Researcher: The target is the enamine deaminase RidA from Hyphomicrobiales: MMLERLNPASAPQPASAYSQAVAHSAGARRLVLSGQIGMTPGGEIVEGLEAQISQAFANFMAIVNAAGLGPEHVVKIVVYMVAGGDVAAYRRIRDKVFGAYPPASTYVVVAGLADPRFLFEVEGEAVG

The starting nanobody, numbered sequentially along its chain, is: EVQLVESGGGVVQPGGSLRLSCAASGFAIENIIMYWYRQAAGIERELIAAIFPFGITAYVDSVKGRFTISRDNSENTMYLQMNSLRAEDTGLYYCAAWDFYGRQGTEYWGQGTLVTVSS

The two are predicted to dock like this:
Amino acid sequence: MMLERLNPASAPQPASAYSQAVAHSAGARRLVLSGQIGMTPGGEIVEGLEAQISQAFANFMAIVNAAGLGPEHVVKIVVYMVAGGDVAAYRRIRDKVFGAYPPASTYVVVAGLADPRFLFEVEGEAVG
Amino acid sequence: EVQLVESGGGVVQPGGSLRLSCAASGFAIENIIMYWYRQAAGIERELIAAIFPFGITAYVDSVKGRFTISRDNSENTMYLQMNSLRAEDTGLYYCAAWDFYGRQGTEYWGQGTLVTVSS
């Protein structure tokens, strides 16, 4: 099942590689992911913002892949960046993860996450 | 079959250098995450360095500035250059790889290479 990605001319164009909306048919299986942080499968926190972004997206995609899905099935992501974070680094890593399949996206600057060592968190959902 | 084989361990004096290699077979290392862990006697294995797609690297504070992780995609091999070695760096060094693009999200481990730093 292919998702419909919408960037209508009647709304502002995306400021980077995401979709303004992603539509899917009714009745499709829905995968809702818990937020992912820069923690290895063994439970260790990687150091540095870009490493945490990369690890968090790897965790996100591992869960998507465990459900038999890929980046083309991701509908929406919500990103939480601790203040002082590097938006350009996030965008570069996100773009490599999703390629030709930009999901709908929300980016929020936060004062902190559940542990002071966490610099980045991503949640989202996929359909398929 | 997927395999990781570490080499380059040995005995070295404090202040010395070693270069560890982790040769991978059965998969390409270019777009996955690879890690170096070390395990000292009687202690839990600890993550010390990671290399991510697109050249991103991470290090724990105890090795930052002394160790450098890298990979050579054409040789399908990851490296750990260890400089300014200290007695506390003694341990068994493991490489690990996480292929999160596969349906199983499989983590692979090597058998380890021993590094001994002794005066």

Modeller: Every structure and outcome here comes from computed predictions, not from measurement.

Researcher: In the first round, would the nanobody lose grip on the target with Phe54 to Tyr and Phe100 to Tyr?

Modeller: Yes, its predicted grip loosens. These CDR2 and CDR3 rings each gain a hydroxyl, but neither the start nor the variant has a reliable pose, so contacts cannot say why.

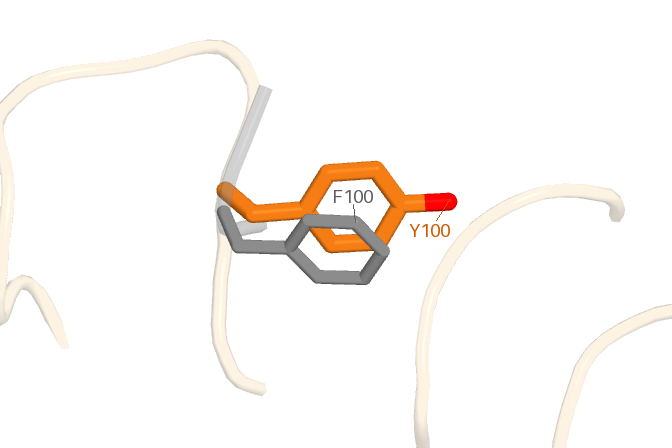
Phe100 to Tyr, with the old binder overlaid on the new pose, old side chain gray and new orange; target residues, otherwise blue, are too distant to draw. Only one of the repeated predictions is pictured each time, with dashes for its possible hydrogen bonds; the text counts only contacts that most of the models share.

Researcher: Briefly, what does Phe52 to Lys do to binding?

Modeller: It impairs predicted binding. A flexible, positive side chain replaces a CDR2 ring, with no dependable placement to show what either meets.

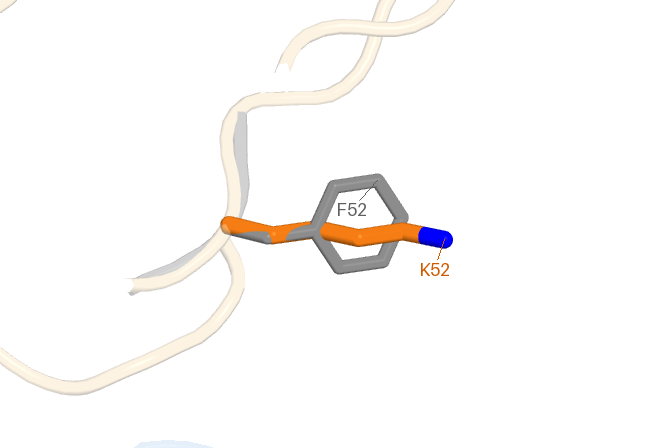
Phe52 to Lys, overlaid on the new pose, with no target residue nearby.

Researcher: Ile32 to Tyr, Gly102 to Ser and Arg103 to Pro would impair recognition. True?

Modeller: True, as modelled. CDR1 gains a ring, while CDR3 loses a charge and some backbone freedom. The pose is uncertain, and no single mutation can be blamed.

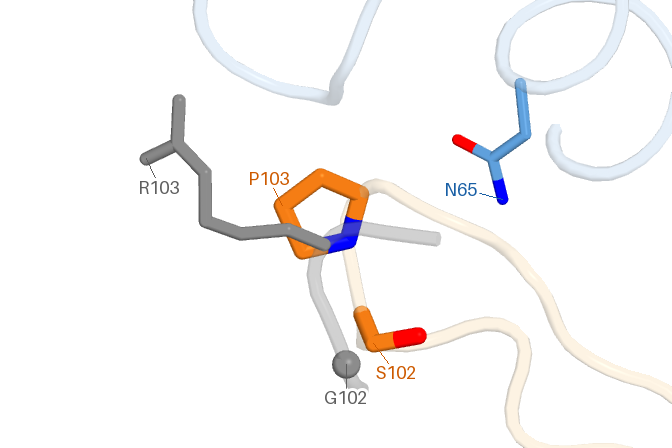
Arg103 to Pro and Gly102 to Ser, overlaid on the new pose, near target Asn65.

Researcher: After Ile56 to Trp, does binding go down?

Modeller: Yes, predicted binding goes down. This CDR2 side chain becomes much bulkier, though crowding is only a guess without a trustworthy pose.

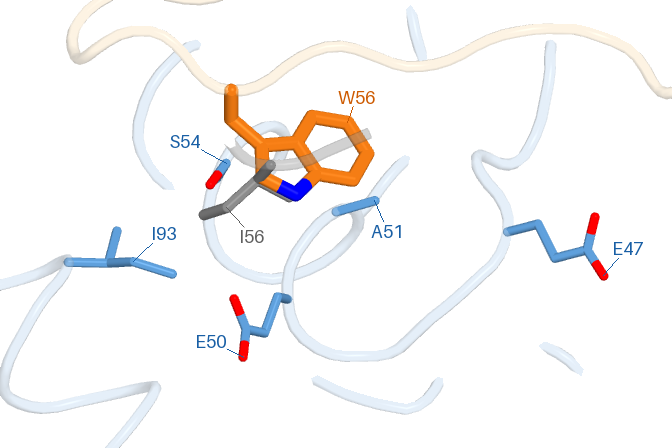
Ile56 to Trp, with target Glu47, Glu50, Ala51, Ser54 and Ile93.

Researcher: Tell me plainly whether Ile33 to Thr with Trp98 to Tyr helps or harms.

Modeller: The pair harms predicted binding. CDR1 and CDR3 each lose hydrophobic surface, but the docking is too uncertain to identify lost contacts.

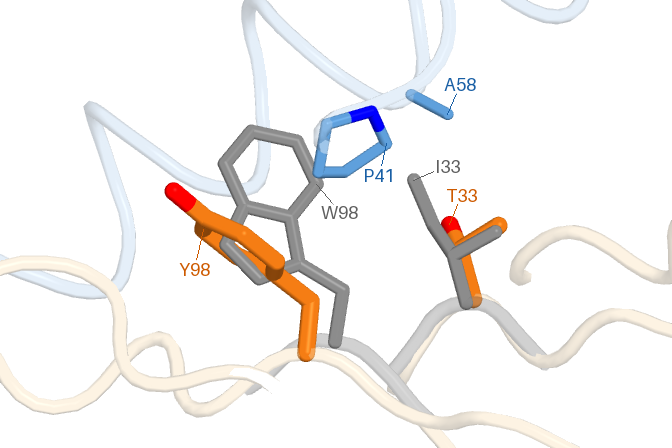
Trp98 to Tyr and Ile33 to Thr, overlaid on the new pose, near target Pro41 and Ala58.

Researcher: Is it a worse binder after Phe54 to Leu, Ala58 to Ile and Glu107 to Leu?

Modeller: Yes, it is expected to bind worse. Branched aliphatic side chains enter CDR2 and CDR3, still without a settled pose to explain the result.

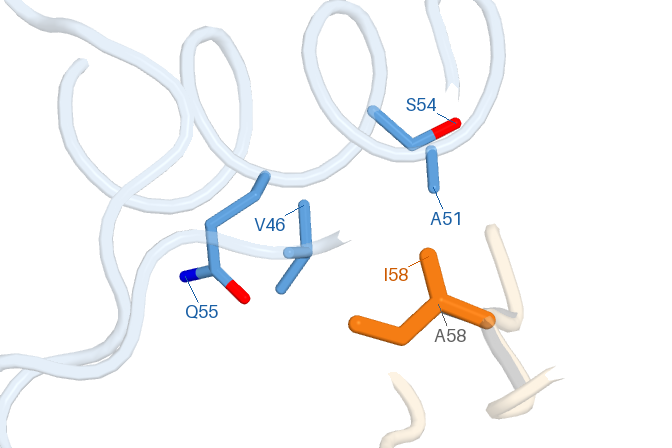
Binder Ala58 to Ile, overlaid on the new pose, near target Val46, Ala51, Ser54 and Gln55.

Researcher: With Tyr35 to Phe, Phe54 to Gly and Tyr101 to Arg, would it lose grip?

Modeller: Yes, the modelled grip loosens. CDR1 loses a hydroxyl, CDR2 loses a ring, and CDR3 trades a ring for a charge. No contacts can be reliably assigned.

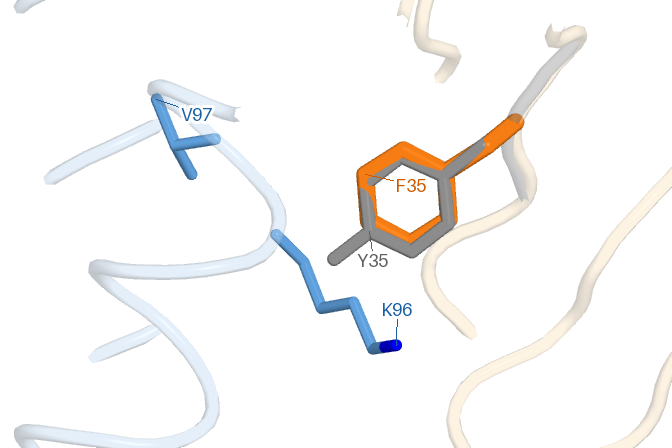
Tyr35 to Phe, overlaid on the new pose, near target Lys96 and Val97.

Researcher: And the effect of Tyr35 to Phe alone?

Modeller: It impairs computed binding. That suggests this CDR1 hydroxyl is useful, although the uncertain pose cannot identify its partner.

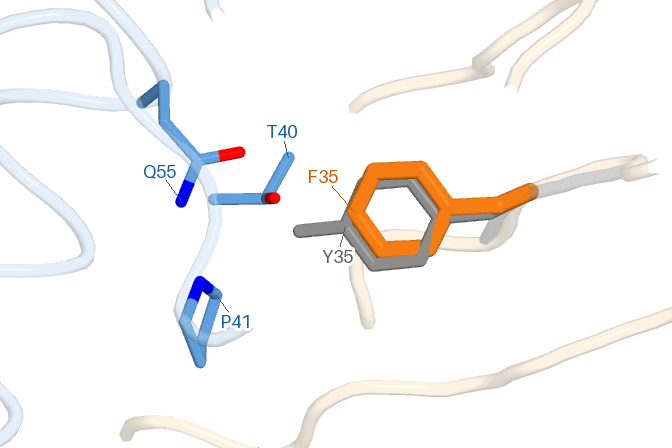
Tyr35 to Phe, with target Thr40, Pro41 and Gln55.

Researcher: Trp98 to Ala would impair recognition. True?

Modeller: True, predicted recognition suffers. Losing this large CDR3 ring plausibly removes packing surface, though no firm pose confirms it. The start remains the best design so far.

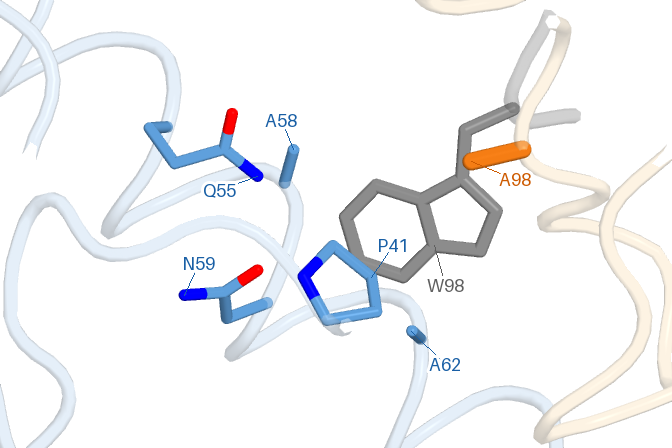
Trp98 to Ala, with target Pro41, Gln55, Ala58, Asn59 and Ala62.

Researcher: Does binding go down after Gly102 to Ser alone?

Modeller: No, predicted binding goes up, and Ser102 is carried forward. The nanobody now has a credible pose, in which this CDR3 serine only grazes target Asn65. So little contact hardly explains the gain; serine may instead steady the loop, being less flexible than glycine. Its earlier failure alongside Tyr32 and Pro103 points to one or both of those companions.

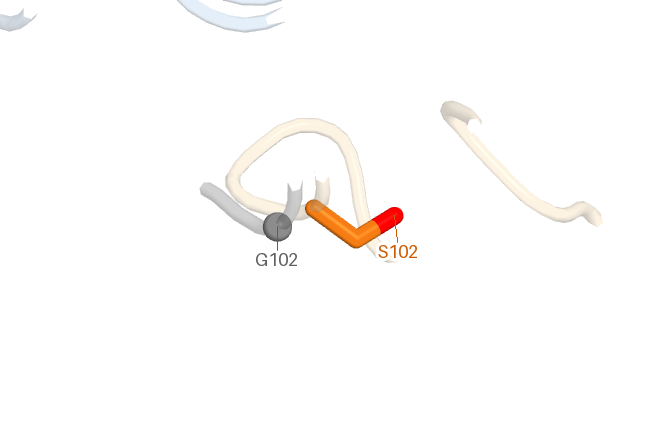
Gly102 to Ser, with no target residue close enough to draw.

Researcher: Do Phe52 to Leu, Tyr59 to Lys and Glu107 to Ile together help or harm?

Modeller: They help predicted binding, and all three are kept. In CDR3, Ile107 rests against target Pro41, which glutamate scarcely reached, and a nonpolar side chain should suit that ring. In CDR2, Leu52 retains target Ala51 and Ser54 but gives up Val46 and Gln55, while Lys59, like the tyrosine, just brushes target Glu47.

Elsewhere, binder Phe54 gains packing against target Ile93 and Val97, and the backbone of binder Asp61 gains a hydrogen bond to target Glu47. The credit belongs to the set.

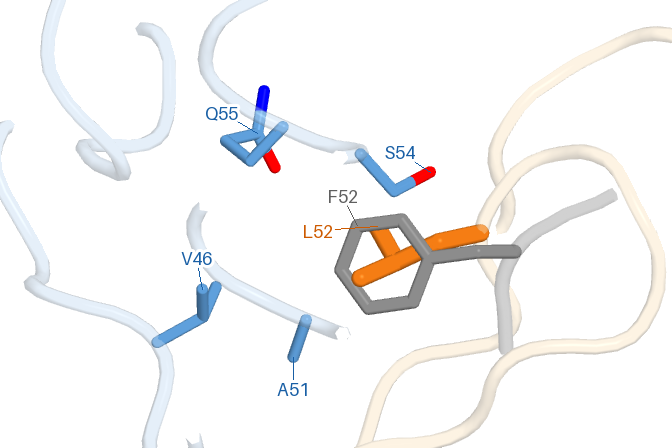
Phe52 to Leu, with target Val46, Ala51, Ser54 and Gln55.

Researcher: After Leu52 to Phe and Tyr101 to Trp, is it worse than the best design so far?

Modeller: No, it is predicted to bind better, and both carry forward. Phe52 recovers target Val46 and Gln55. In CDR3, Trp101 keeps the backbone hydrogen bond to target Asn65 and adds packing against Met61 and Val97, hydrophobic partners suited to its larger ring. The contacts just gained by binder Phe54 and Asp61 disappear, but the pair apparently outweighs that loss.

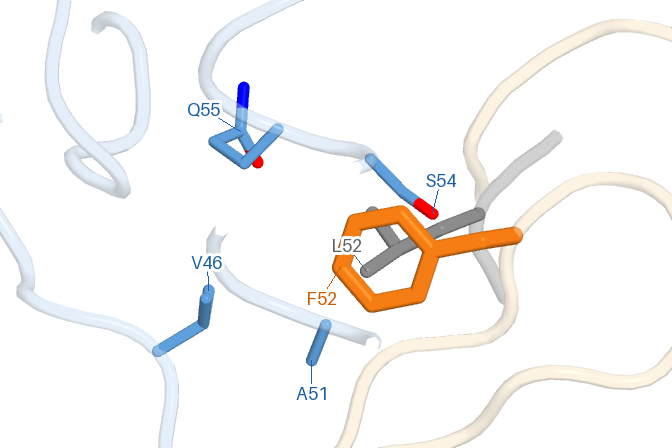
Leu52 to Phe, with target Val46, Ala51, Ser54 and Gln55.

Researcher: Would it lose grip with Ile33 to Pro, Phe100 to Trp and Arg103 to Ser?

Modeller: Yes, its predicted grip loosens greatly, so none is kept. Trp100 extends its packing from target Ala58 to Met61 and Ala62, but binder Trp101 loses Met61, perhaps because the rings compete. Ser103 loses arginine's packing against target Ala66. Ile33 only skims target Gln55 and Ala58; proline skims just Ala58 and might distort CDR1. Any of these could contribute.

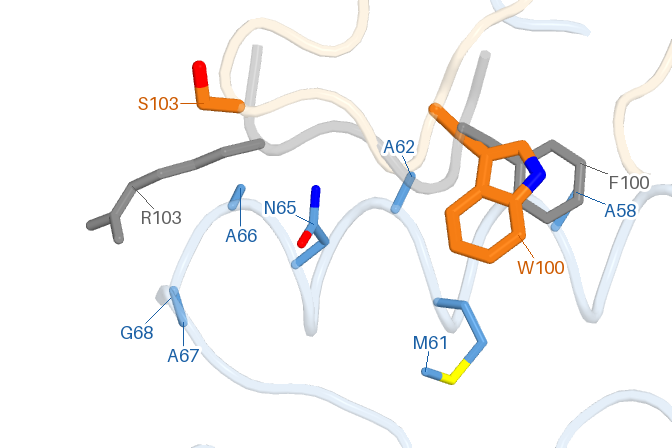
Phe100 to Trp and Arg103 to Ser, with target residues including Ala58, Met61, Ala62, Asn65 and Ala66.

Researcher: Briefly, how do Ile33 to Tyr, Trp98 to Val and Arg103 to Leu affect binding?

Modeller: They severely impair predicted binding and are dropped. The pose itself becomes unreliable. Valine probably cannot cover the target patch under Trp98, formed by Pro41, Ala58, Asn59 and Ala62. However, added bulk at binder position 33, or replacing the arginine beside target Ala66, could also matter.

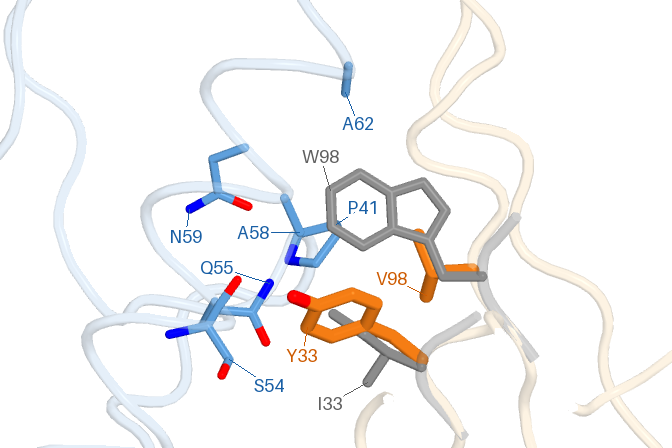
Ile33 to Tyr and Trp98 to Val, overlaid on the earlier pose, near target Pro41, Ser54, Gln55, Ala58, Asn59 and Ala62.

Researcher: Lys59 to Tyr would impair recognition. True?

Modeller: Not true; predicted recognition stays about steady, and Lys59 remains. Either side chain makes only glancing contact with target Glu47, which suggests lysine contributed little to the earlier triple mutation.

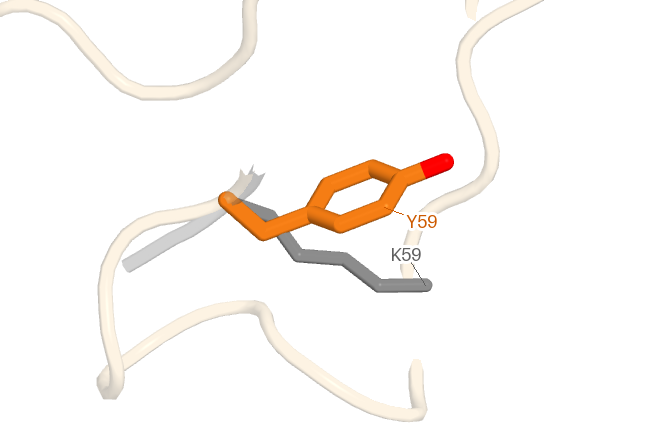
Lys59 to Tyr, with no target residue close enough to draw.

Researcher: After Phe54 to Trp, does binding go down?

Modeller: No, computed binding stays roughly level, so Phe54 is retained. Phenylalanine lies against target Lys96, and tryptophan also reaches target Ser54, Ile93 and Val97. The contacts do not explain why that wider footprint brings no clear benefit.

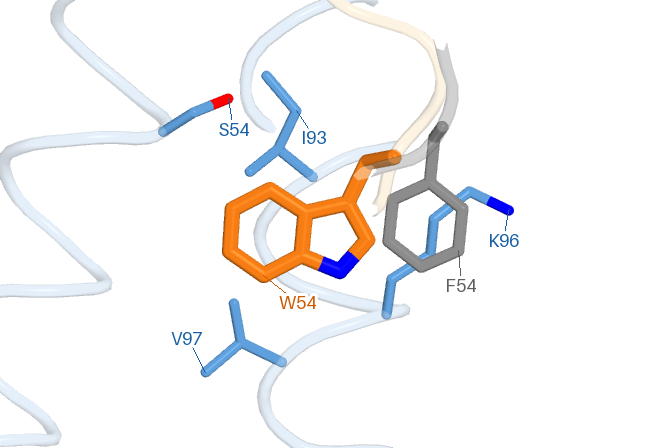
Binder Phe54 to Trp, with target Ser54, Ile93, Lys96 and Val97.

Researcher: Plainly, do Phe52 to Gln and Trp101 to His help or harm?

Modeller: They harm predicted binding, and neither is kept. Gln52 makes hydrogen bonds to target Ser54 and the backbone of Ala51, but loses Val46 and Gln55. His101 preserves the backbone bond to target Asn65 while losing Met61 and Val97. Although binder Phe100 picks up target Ala62, the new contacts seem not to repay the lost packing.

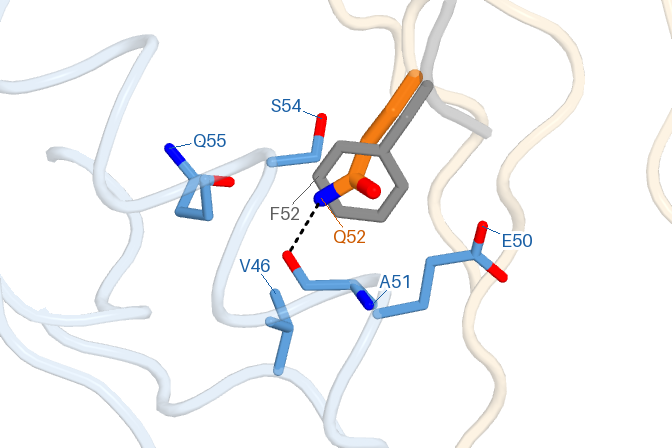
Phe52 to Gln, with target Val46, Glu50, Ala51, Ser54 and Gln55.

Researcher: Which design ranks best overall?

Modeller: The one carrying Tyr59 to Lys, Tyr101 to Trp, Gly102 to Ser and Glu107 to Ile. It has a confidently modelled interface and is predicted to bind far better than the start: EVQLVESGGGVVQPGGSLRLSCAASGFAIENIIMYWYRQAAGIERELIAAIFPFGITAKVDSVKGRFTISRDNSENTMYLQMNSLRAEDTGLYYCAAWDFWSRQGTIYWGQGTLVTVSS

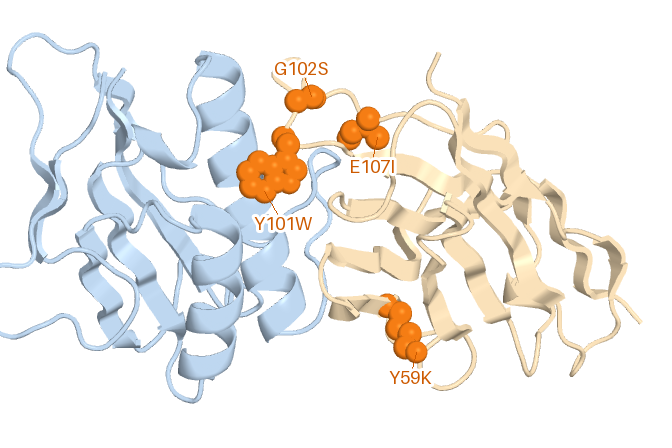
The final complex, with the target pale blue, the binder pale orange and side chains differing from the start as orange spheres.

Researcher: What does this target want from a binder?

Modeller: The predictions favor hydrophobic packing across its helices and the adjoining loop. Binder Phe52 covers target Val46, Ala51, Ser54 and Gln55, while Ile56 meets target Glu50, Ala51 and Ile93. In CDR3, Trp98 spans target Pro41, Ala58, Asn59 and Ala62, Phe100 sits on target Ala58, and Trp101 reaches target Met61 and Val97. Binder Arg103 and Ile107 lean on target Ala66 and Pro41 respectively.

Hydrogen bonds complete the modelled interface: binder Tyr35 to target Gln55, framework Tyr37 to target Glu44, and the backbone at binder positions 100 and 101 to target Asn65. Serine is favored over glycine at binder position 102, possibly for loop shape.

On the binder, the predictions disfavor removing the Tyr35 hydroxyl, putting lysine at 52, enlarging Ile56 to tryptophan or shrinking Trp98 to alanine. Loop prolines, and smaller polar replacements at 52 and 101, also fare poorly, though they appear only in combinations. Position 59 accepts lysine or tyrosine, and tryptophan at 54 shows that more contact need not mean better predicted binding.